# Substitutions in a nanobody against CyaY

The nanobody covered a patch of β-sheet, and the loops beside it, on the iron-sulfur cluster assembly protein CyaY from Myxococcia. This surface mixed hydrophobic side chains with charged ones and with glycines that left the backbone accessible. All structures and binding effects described here were predicted by computation, not measured.

Target sequence: MAASKYRERARQTMTAIVSAFDDVDADDVDVEEAGDVIHLRFRGGSRCVINTQSPVEQIWLAGEGRGWHFSYDETHGKWVSDKDSDEELFAVIARITKNAVSIDLTF

Starting nanobody: QVQLVESGGGLVQAGDSLTLSCAASGRTSSVALYGWFRQHPGKEREFVASIIVIVDYTYYADSVKGRFTISRDDVKNMVYLQMNSLKPEDTAVYYCAASEPWVNMDDEDEYDYWGQGTQVTVSS

Predicted starting complex, target first:
Amino acid sequence: MAASKYRERARQTMTAIVSAFDDVDADDVDVEEAGDVIHLRFRGGSRCVINTQSPVEQIWLAGEGRGWHFSYDETHGKWVSDKDSDEELFAVIARITKNAVSIDLTF
Amino acid sequence: QVQLVESGGGLVQAGDSLTLSCAASGRTSSVALYGWFRQHPGKEREFVASIIVIVDYTYYADSVKGRFTISRDDVKNMVYLQMNSLKPEDTAVYYCAASEPWVNMDDEDEYDYWGQGTQVTVSS
């Protein structure tokens, strides 16, 4: 039951991340999805990688030389970092994208 | 239970290239992150380069970006640091490091396993 809930929620979340780039020029951000991994490759050469980690029911993100582990906060309906509950998954992706290519994402 | 052994260090002249190797053995299937760090004489160890195994994501310190390249051979369990356009300032003991989880790639305190180091000396 909890594992099934995680899988569906993670799938929806990964889809939302990819969809946020639907109107973004591929020359600015190249988006590649393969299995449970999303690669973002920014103009200028920097990258961000997001993947699901089912055994711990998390979504992991690497970008700007940092790593985040996000768990779903049922009370607030969002994925929050296990080390800093003020850092939310979509906001981190938006910040990294803004820093890399000056594009404002909306989810 | 991961062992790391560096090799390929030595004495070179400014402008030369050198490739460092790191052989990983043991429970390497659990490793998510490899890194290279270096320690200049009398200074704290500093980040050089890092690579995430599963997704081939690389990150570099600003001081080496464009000159150094980290890469990996997953068949041989080897991690490499290609160092081009070497400067006297690159003189250091270079350490290979590994971590089982994804962590902050440039934070040495997050790496679980370390090699013994290999000396690189760049003469002017």

Numbering runs sequentially along each chain rather than following an antibody scheme. Each variant was made from, and compared with, the best design so far, called the baseline.

## 1. Y57R

The binder's Y57, in CDR2, rested against target R47, V49 and A62 and hydrogen-bonded to the backbone of R47 and E64. With Y57R, the predicted interface was worse than the baseline's. No reliable pose emerged, but arginine may have been a poor match for a site that combined hydrophobic residues with the positive R47.

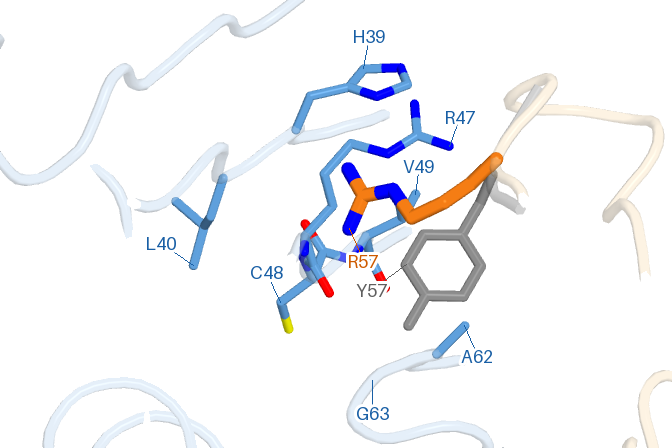
Y57R near target R47, V49 and A62, with the variant laid onto the earlier pose (old side chain gray, new one orange, target residues blue). Here and below, any dashes link polar atoms that lie close in one sampled model; a bond that most other predictions lack is treated as absent in the text.

## 2. W102T

In CDR3, the binder's W102 lay against target W60, L61 and A62. W102T was predicted to be about indistinguishable from the baseline, which stayed in place. Threonine only grazed target G67 and H69, and the contacts did not explain why losing the large ring cost so little.

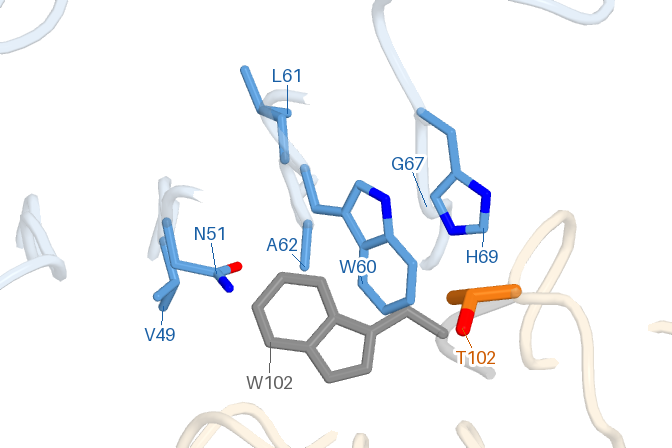
W102T with target W60, L61, A62, G67 and H69.

## 3. V55I

The binder's V55, in CDR2, touched target V49. When it took on V55I, the binder's predicted engagement was roughly preserved, and the baseline was retained. The pose was too uncertain to show where the extra carbon went.

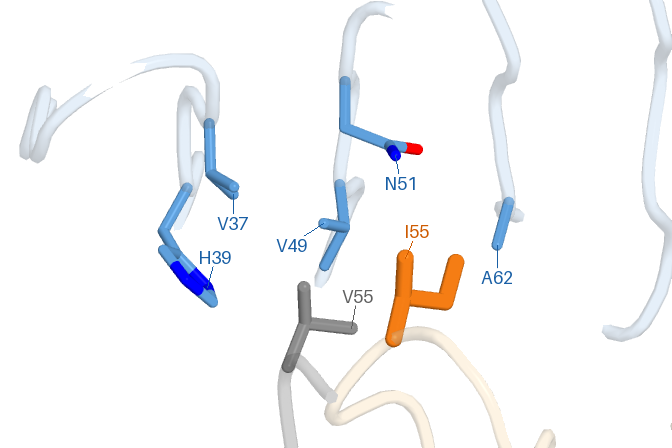
V55I near target V37, H39 and V49.

## 4. V53W

The binder's V53, also in CDR2, had no consistent contact with the target. In the model, V53W made the binder stickier, and this variant became the baseline.

Tryptophan made no lasting contact either. Elsewhere, binder Y57 lost its hydrogen bond to the target's R47 backbone, and binder W102 lost contact with L61. These changes did not explain the gain, which may have come indirectly from the shape of the binder's loops.

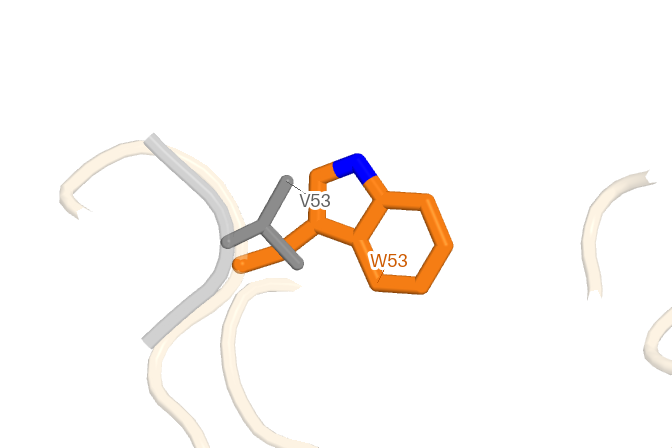
V53W, with no target residue close enough to be drawn.

## 5. Y59L

The binder's Y59, in CDR2, lay across the target's E64–G65 loop. Y59L gave a poorer predicted interface than the baseline. Leucine still reached G65 but not E64, suggesting that a flat ring covered this loop better than a shorter, branched chain.

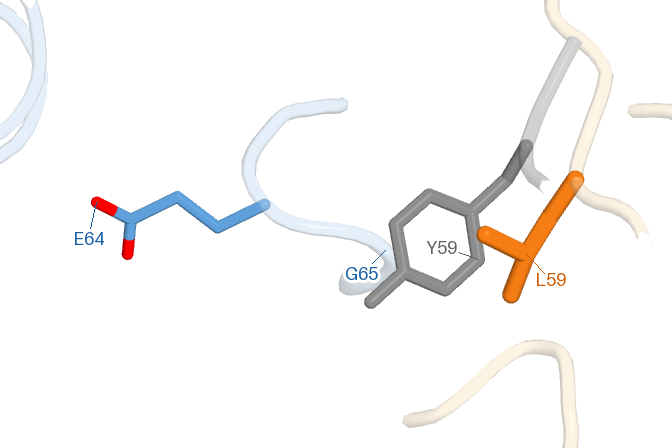
Y59L beside target E64 and G65.

## 6. Y57F

In this baseline, binder Y57 contacted target R47, V49, A62 and G63 and hydrogen-bonded to the backbone of E64 and G65. Y57F was predicted to bind far more loosely, and no dependable pose was found. Phenylalanine lacks only tyrosine's hydroxyl, so that group probably anchored the ring to the loop backbone.

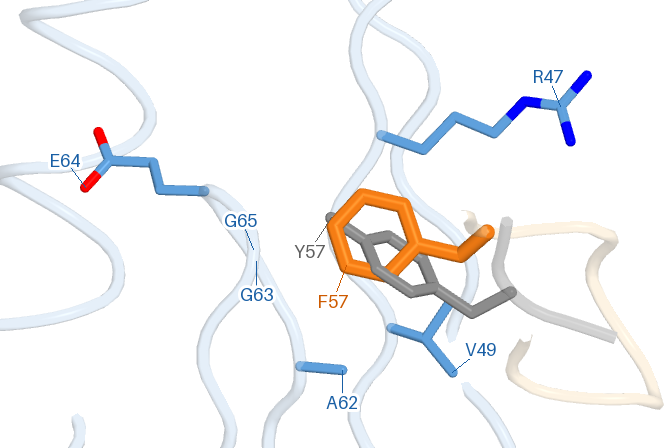
Y57F with target R47, V49, A62 and the G63–G65 stretch.

## 7. Y59N

Y59N put a small amide in place of the binder's ring over target E64 and G65. Predicted engagement was severely impaired, and the pose became uncertain. Asparagine fared worse than leucine had, plausibly because it offered even less nonpolar surface to cover the loop.

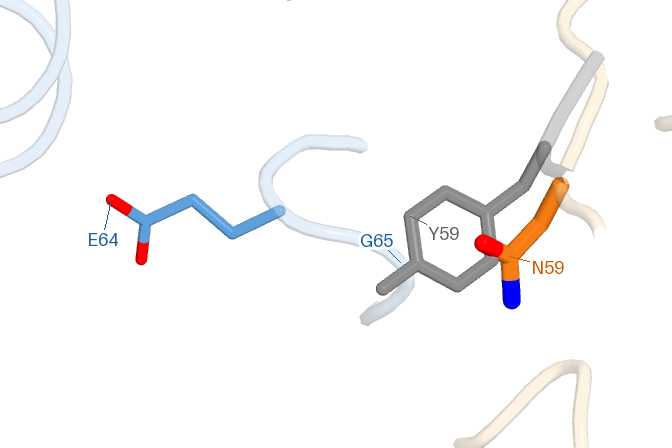
Y59N beside target E64 and G65.

## 8. N104D

The binder's N104, in CDR3, only brushed target G65 and R66. N104D made the modelled binder much stickier and was carried forward with V53W as the new baseline.

Aspartate settled against target R66, formed a salt bridge with it and hydrogen-bonded to the G67 backbone. Binder P101 gained contact with target H69, while binder W102 gained N51 and L61 and gave up G67. Because aspartate is nearly the same size as asparagine, its negative charge was the likely cause, pairing with the arginine and helping to seat the rest of CDR3.

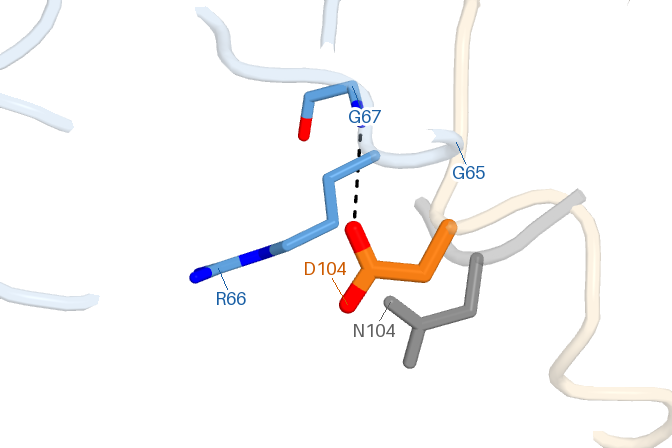
N104D with target G65, R66 and G67.

## 9. D104S

D104S replaced the binder's aspartate, which was bonded to target R66 and G67, with a small neutral residue. The predicted interface was far worse than the baseline's.

Serine merely skimmed G65. Binder Y57 lost its contact with G63 and its bond to G65, and binder P101 left H69. New contacts, including binder V55 with target N51, evidently did not compensate. Both neutral residues at 104 had now failed to engage R66, which supported the importance of charge.

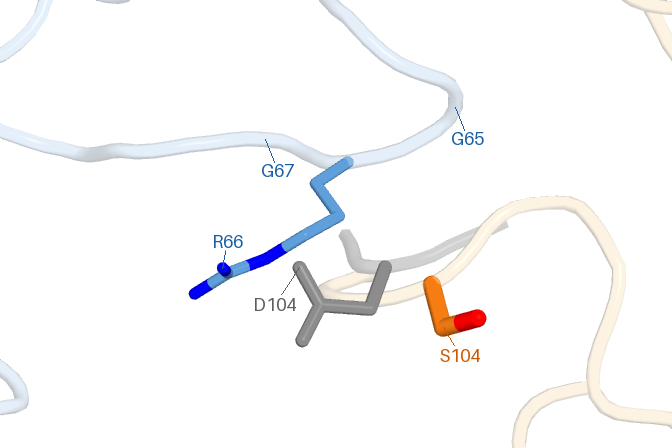
D104S with target G65, R66 and G67.

## 10. V55L

Binder V55 now sat against target V37 and V49. V55L was predicted to bind more loosely than the baseline.

Leucine touched V49, N51 and A62 but not V37. Binder W102 shifted from N51 and L61 toward G67 and H69, and binder P101 lost H69. The longer side chain may have intruded on the tryptophan's space.

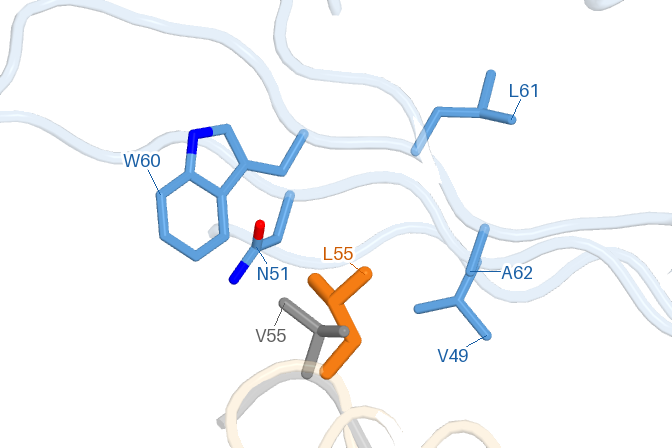
V55L near target V49, N51 and A62, with the old binder laid onto the new pose.

## 11. Y57W

Y57W enlarged the binder's ring that lay on target R47, V49, A62 and G63 and bonded to the E64–G65 backbone. The binder's predicted engagement was greatly impaired.

Tryptophan kept the same packing partners but made neither hydrogen bond. Its CDR2 neighbors suffered too: V55 lost target V37, D56 lost its backbone bond to R47, and Y59 lost E64. As with phenylalanine, an aromatic ring without the hydroxyl appeared insufficient.

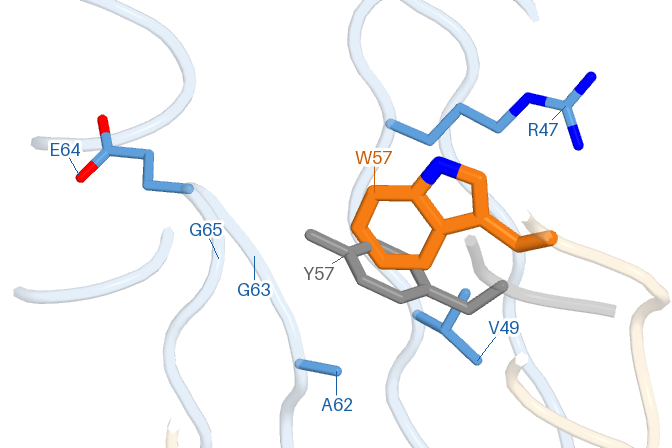
Y57W with target R47, V49, A62 and the G63–G65 stretch.

## 12. W102M

By now, binder W102 spanned target V49, N51, W60, L61 and A62, and its backbone hydrogen-bonded to H69. W102M left the modelled binder much less sticky.

Methionine kept W60, L61, A62 and the H69 bond and added G67, but it missed V49 and N51. Binder Y57 also lost its bond to the E64 backbone. The broad ring seemed to matter more in this baseline than in the starting design, where it had touched less of the sheet and threonine had been tolerated.

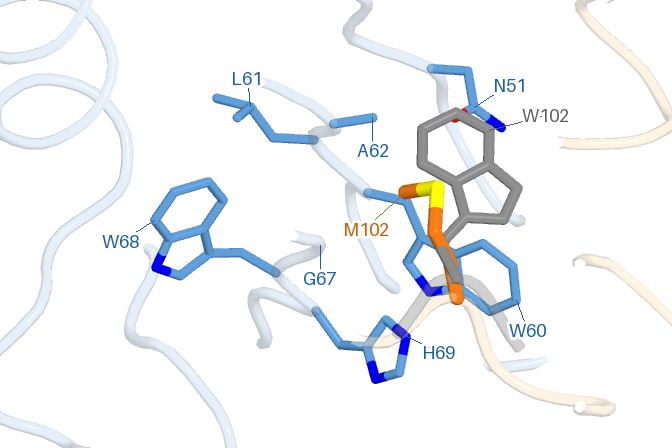
W102M with target N51, W60, L61, A62 and H69.

## 13. Y59S

Y59S removed the binder's ring from target E64 and G65, leaving a short hydroxyl-bearing side chain. The predicted interface was far poorer than the baseline's, and no trustworthy pose emerged. Together with leucine and asparagine, serine suggested that this position needed a broad surface for which a small polar group could not substitute.

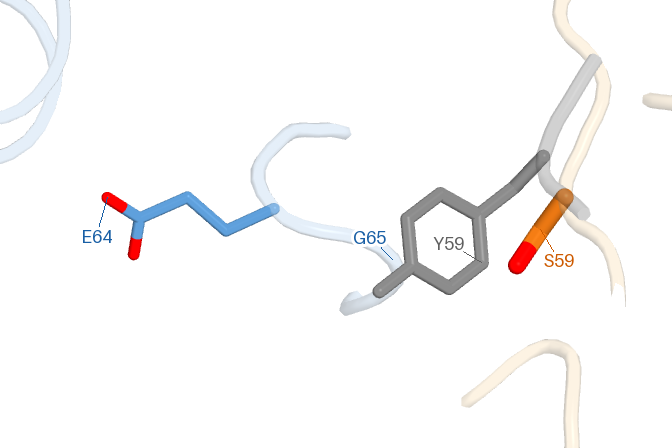
Y59S beside target E64 and G65.

## 14. P101K

The binder's P101, in CDR3, rested on target W60 and H69. P101K was predicted to bind more tightly and joined V53W and N104D in the baseline.

Lysine touched the same residues, so the contacts alone did not explain the gain. Its long aliphatic stem could have suited the aromatic rings, or removing proline could have relaxed the loop. Target D82 was nearby, but no salt bridge to it appeared.

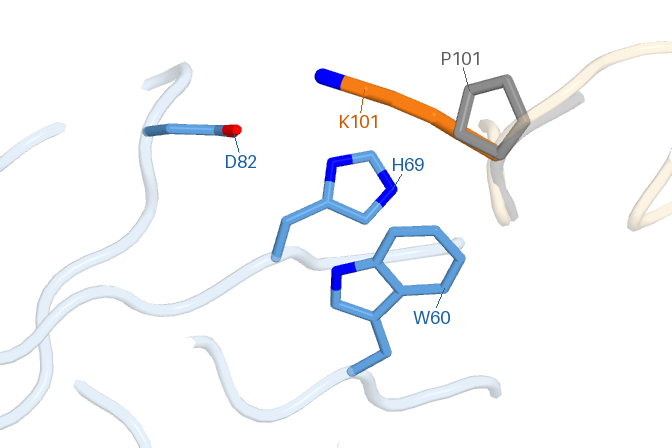
P101K with target W60, H69 and D82.

## 15. E100D

The binder's E100, in CDR3, made only glancing contact with target W60. With E100D, predicted engagement was essentially preserved, and the baseline did not change. Aspartate was just as peripheral, so shortening the side chain while keeping its charge probably disturbed little.

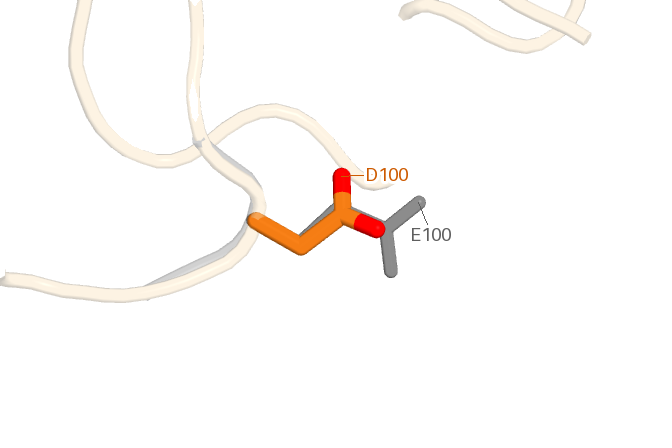
E100D, with no target residue close enough to be drawn.

## 16. V55L

V55L was tried again, now alongside K101, with binder V55 still against target V37 and V49. It made the modelled binder less sticky than the baseline.

This time leucine kept both contacts, but binder V103 lost its backbone hydrogen bond with target G67, and binder D104 lost a salt bridge with target K83. In both leucine variants CDR3 contacts shifted, hinting that leucine's shape disturbed how the two loops sat together. Size alone was an unlikely cause, since isoleucine, β-branched like valine, had been tolerated in the starting design.

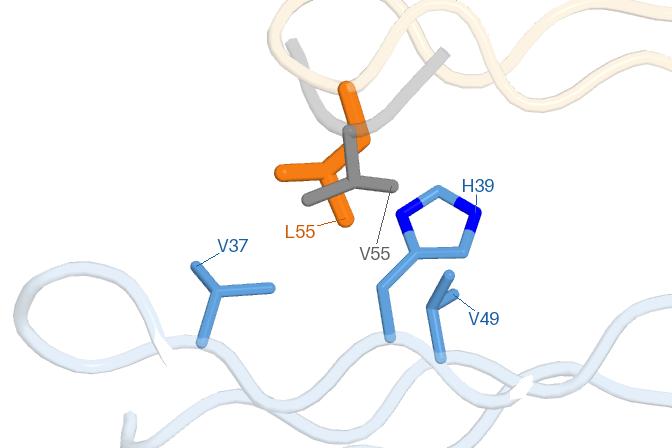
V55L with target V37, H39 and V49.

## 17. W102S

W102S removed the binder's ring from target V49, N51, W60, L61 and A62, at the position whose backbone bonded to H69. The predicted interface was far worse than the baseline's.

Serine only grazed G67 and H69. Binder K101 lost W60 and H69, and binder D56 lost its bond to R47, although binder V55 gained N51. In this more developed interface, tryptophan apparently both covered the sheet and held its neighbors in position.

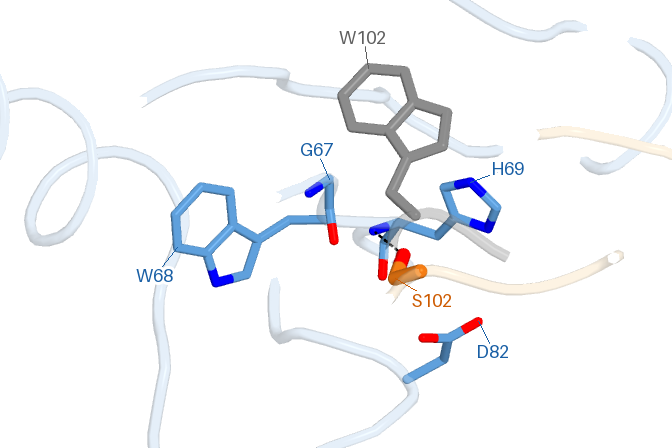
W102S near target G67, W68 and H69, with the old binder laid onto the new pose.

## What the predictions favor on CyaY

The best design carried V53W, P101K and N104D. It had a confidently modelled interface and was predicted to bind far better than the starting nanobody.

Final nanobody: QVQLVESGGGLVQAGDSLTLSCAASGRTSSVALYGWFRQHPGKEREFVASIIWIVDYTYYADSVKGRFTISRDDVKNMVYLQMNSLKPEDTAVYYCAASEKWVDMDDEDEYDYWGQGTQVTVSS

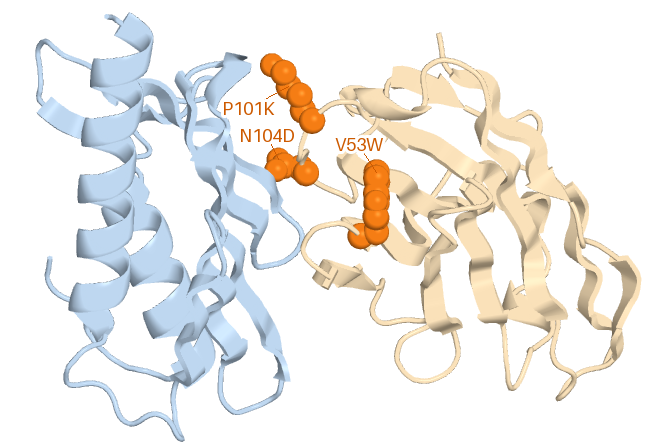
The final complex, with the target pale blue, the binder pale orange and the side chains that differ from the start as orange spheres.

The predictions favored three aromatic residues on the binder. Position 57 needed tyrosine, with its ring on the sheet and hydrogen bonds to the target's E64–G65 backbone. Position 59 preferred tyrosine over the same loop, and position 102, once D104 was present, called for tryptophan across V49, N51 and W60–A62.

They also favored a negative charge at binder position 104, where aspartate paired with target R66 and, in the final design, K83. Binder E110 made a further salt bridge with K83, and D56, V103 and M105 supplied backbone hydrogen bonds, though none of these was varied. Valine suited position 55, against target V37 and V49. Tryptophan at 53 and lysine at 101 helped for less clear reasons, and either acidic residue served at 100.

The changes to avoid were losing the tyrosine hydroxyl at 57, shrinking the rings at 59 or 102, neutralizing 104 and placing leucine at 55.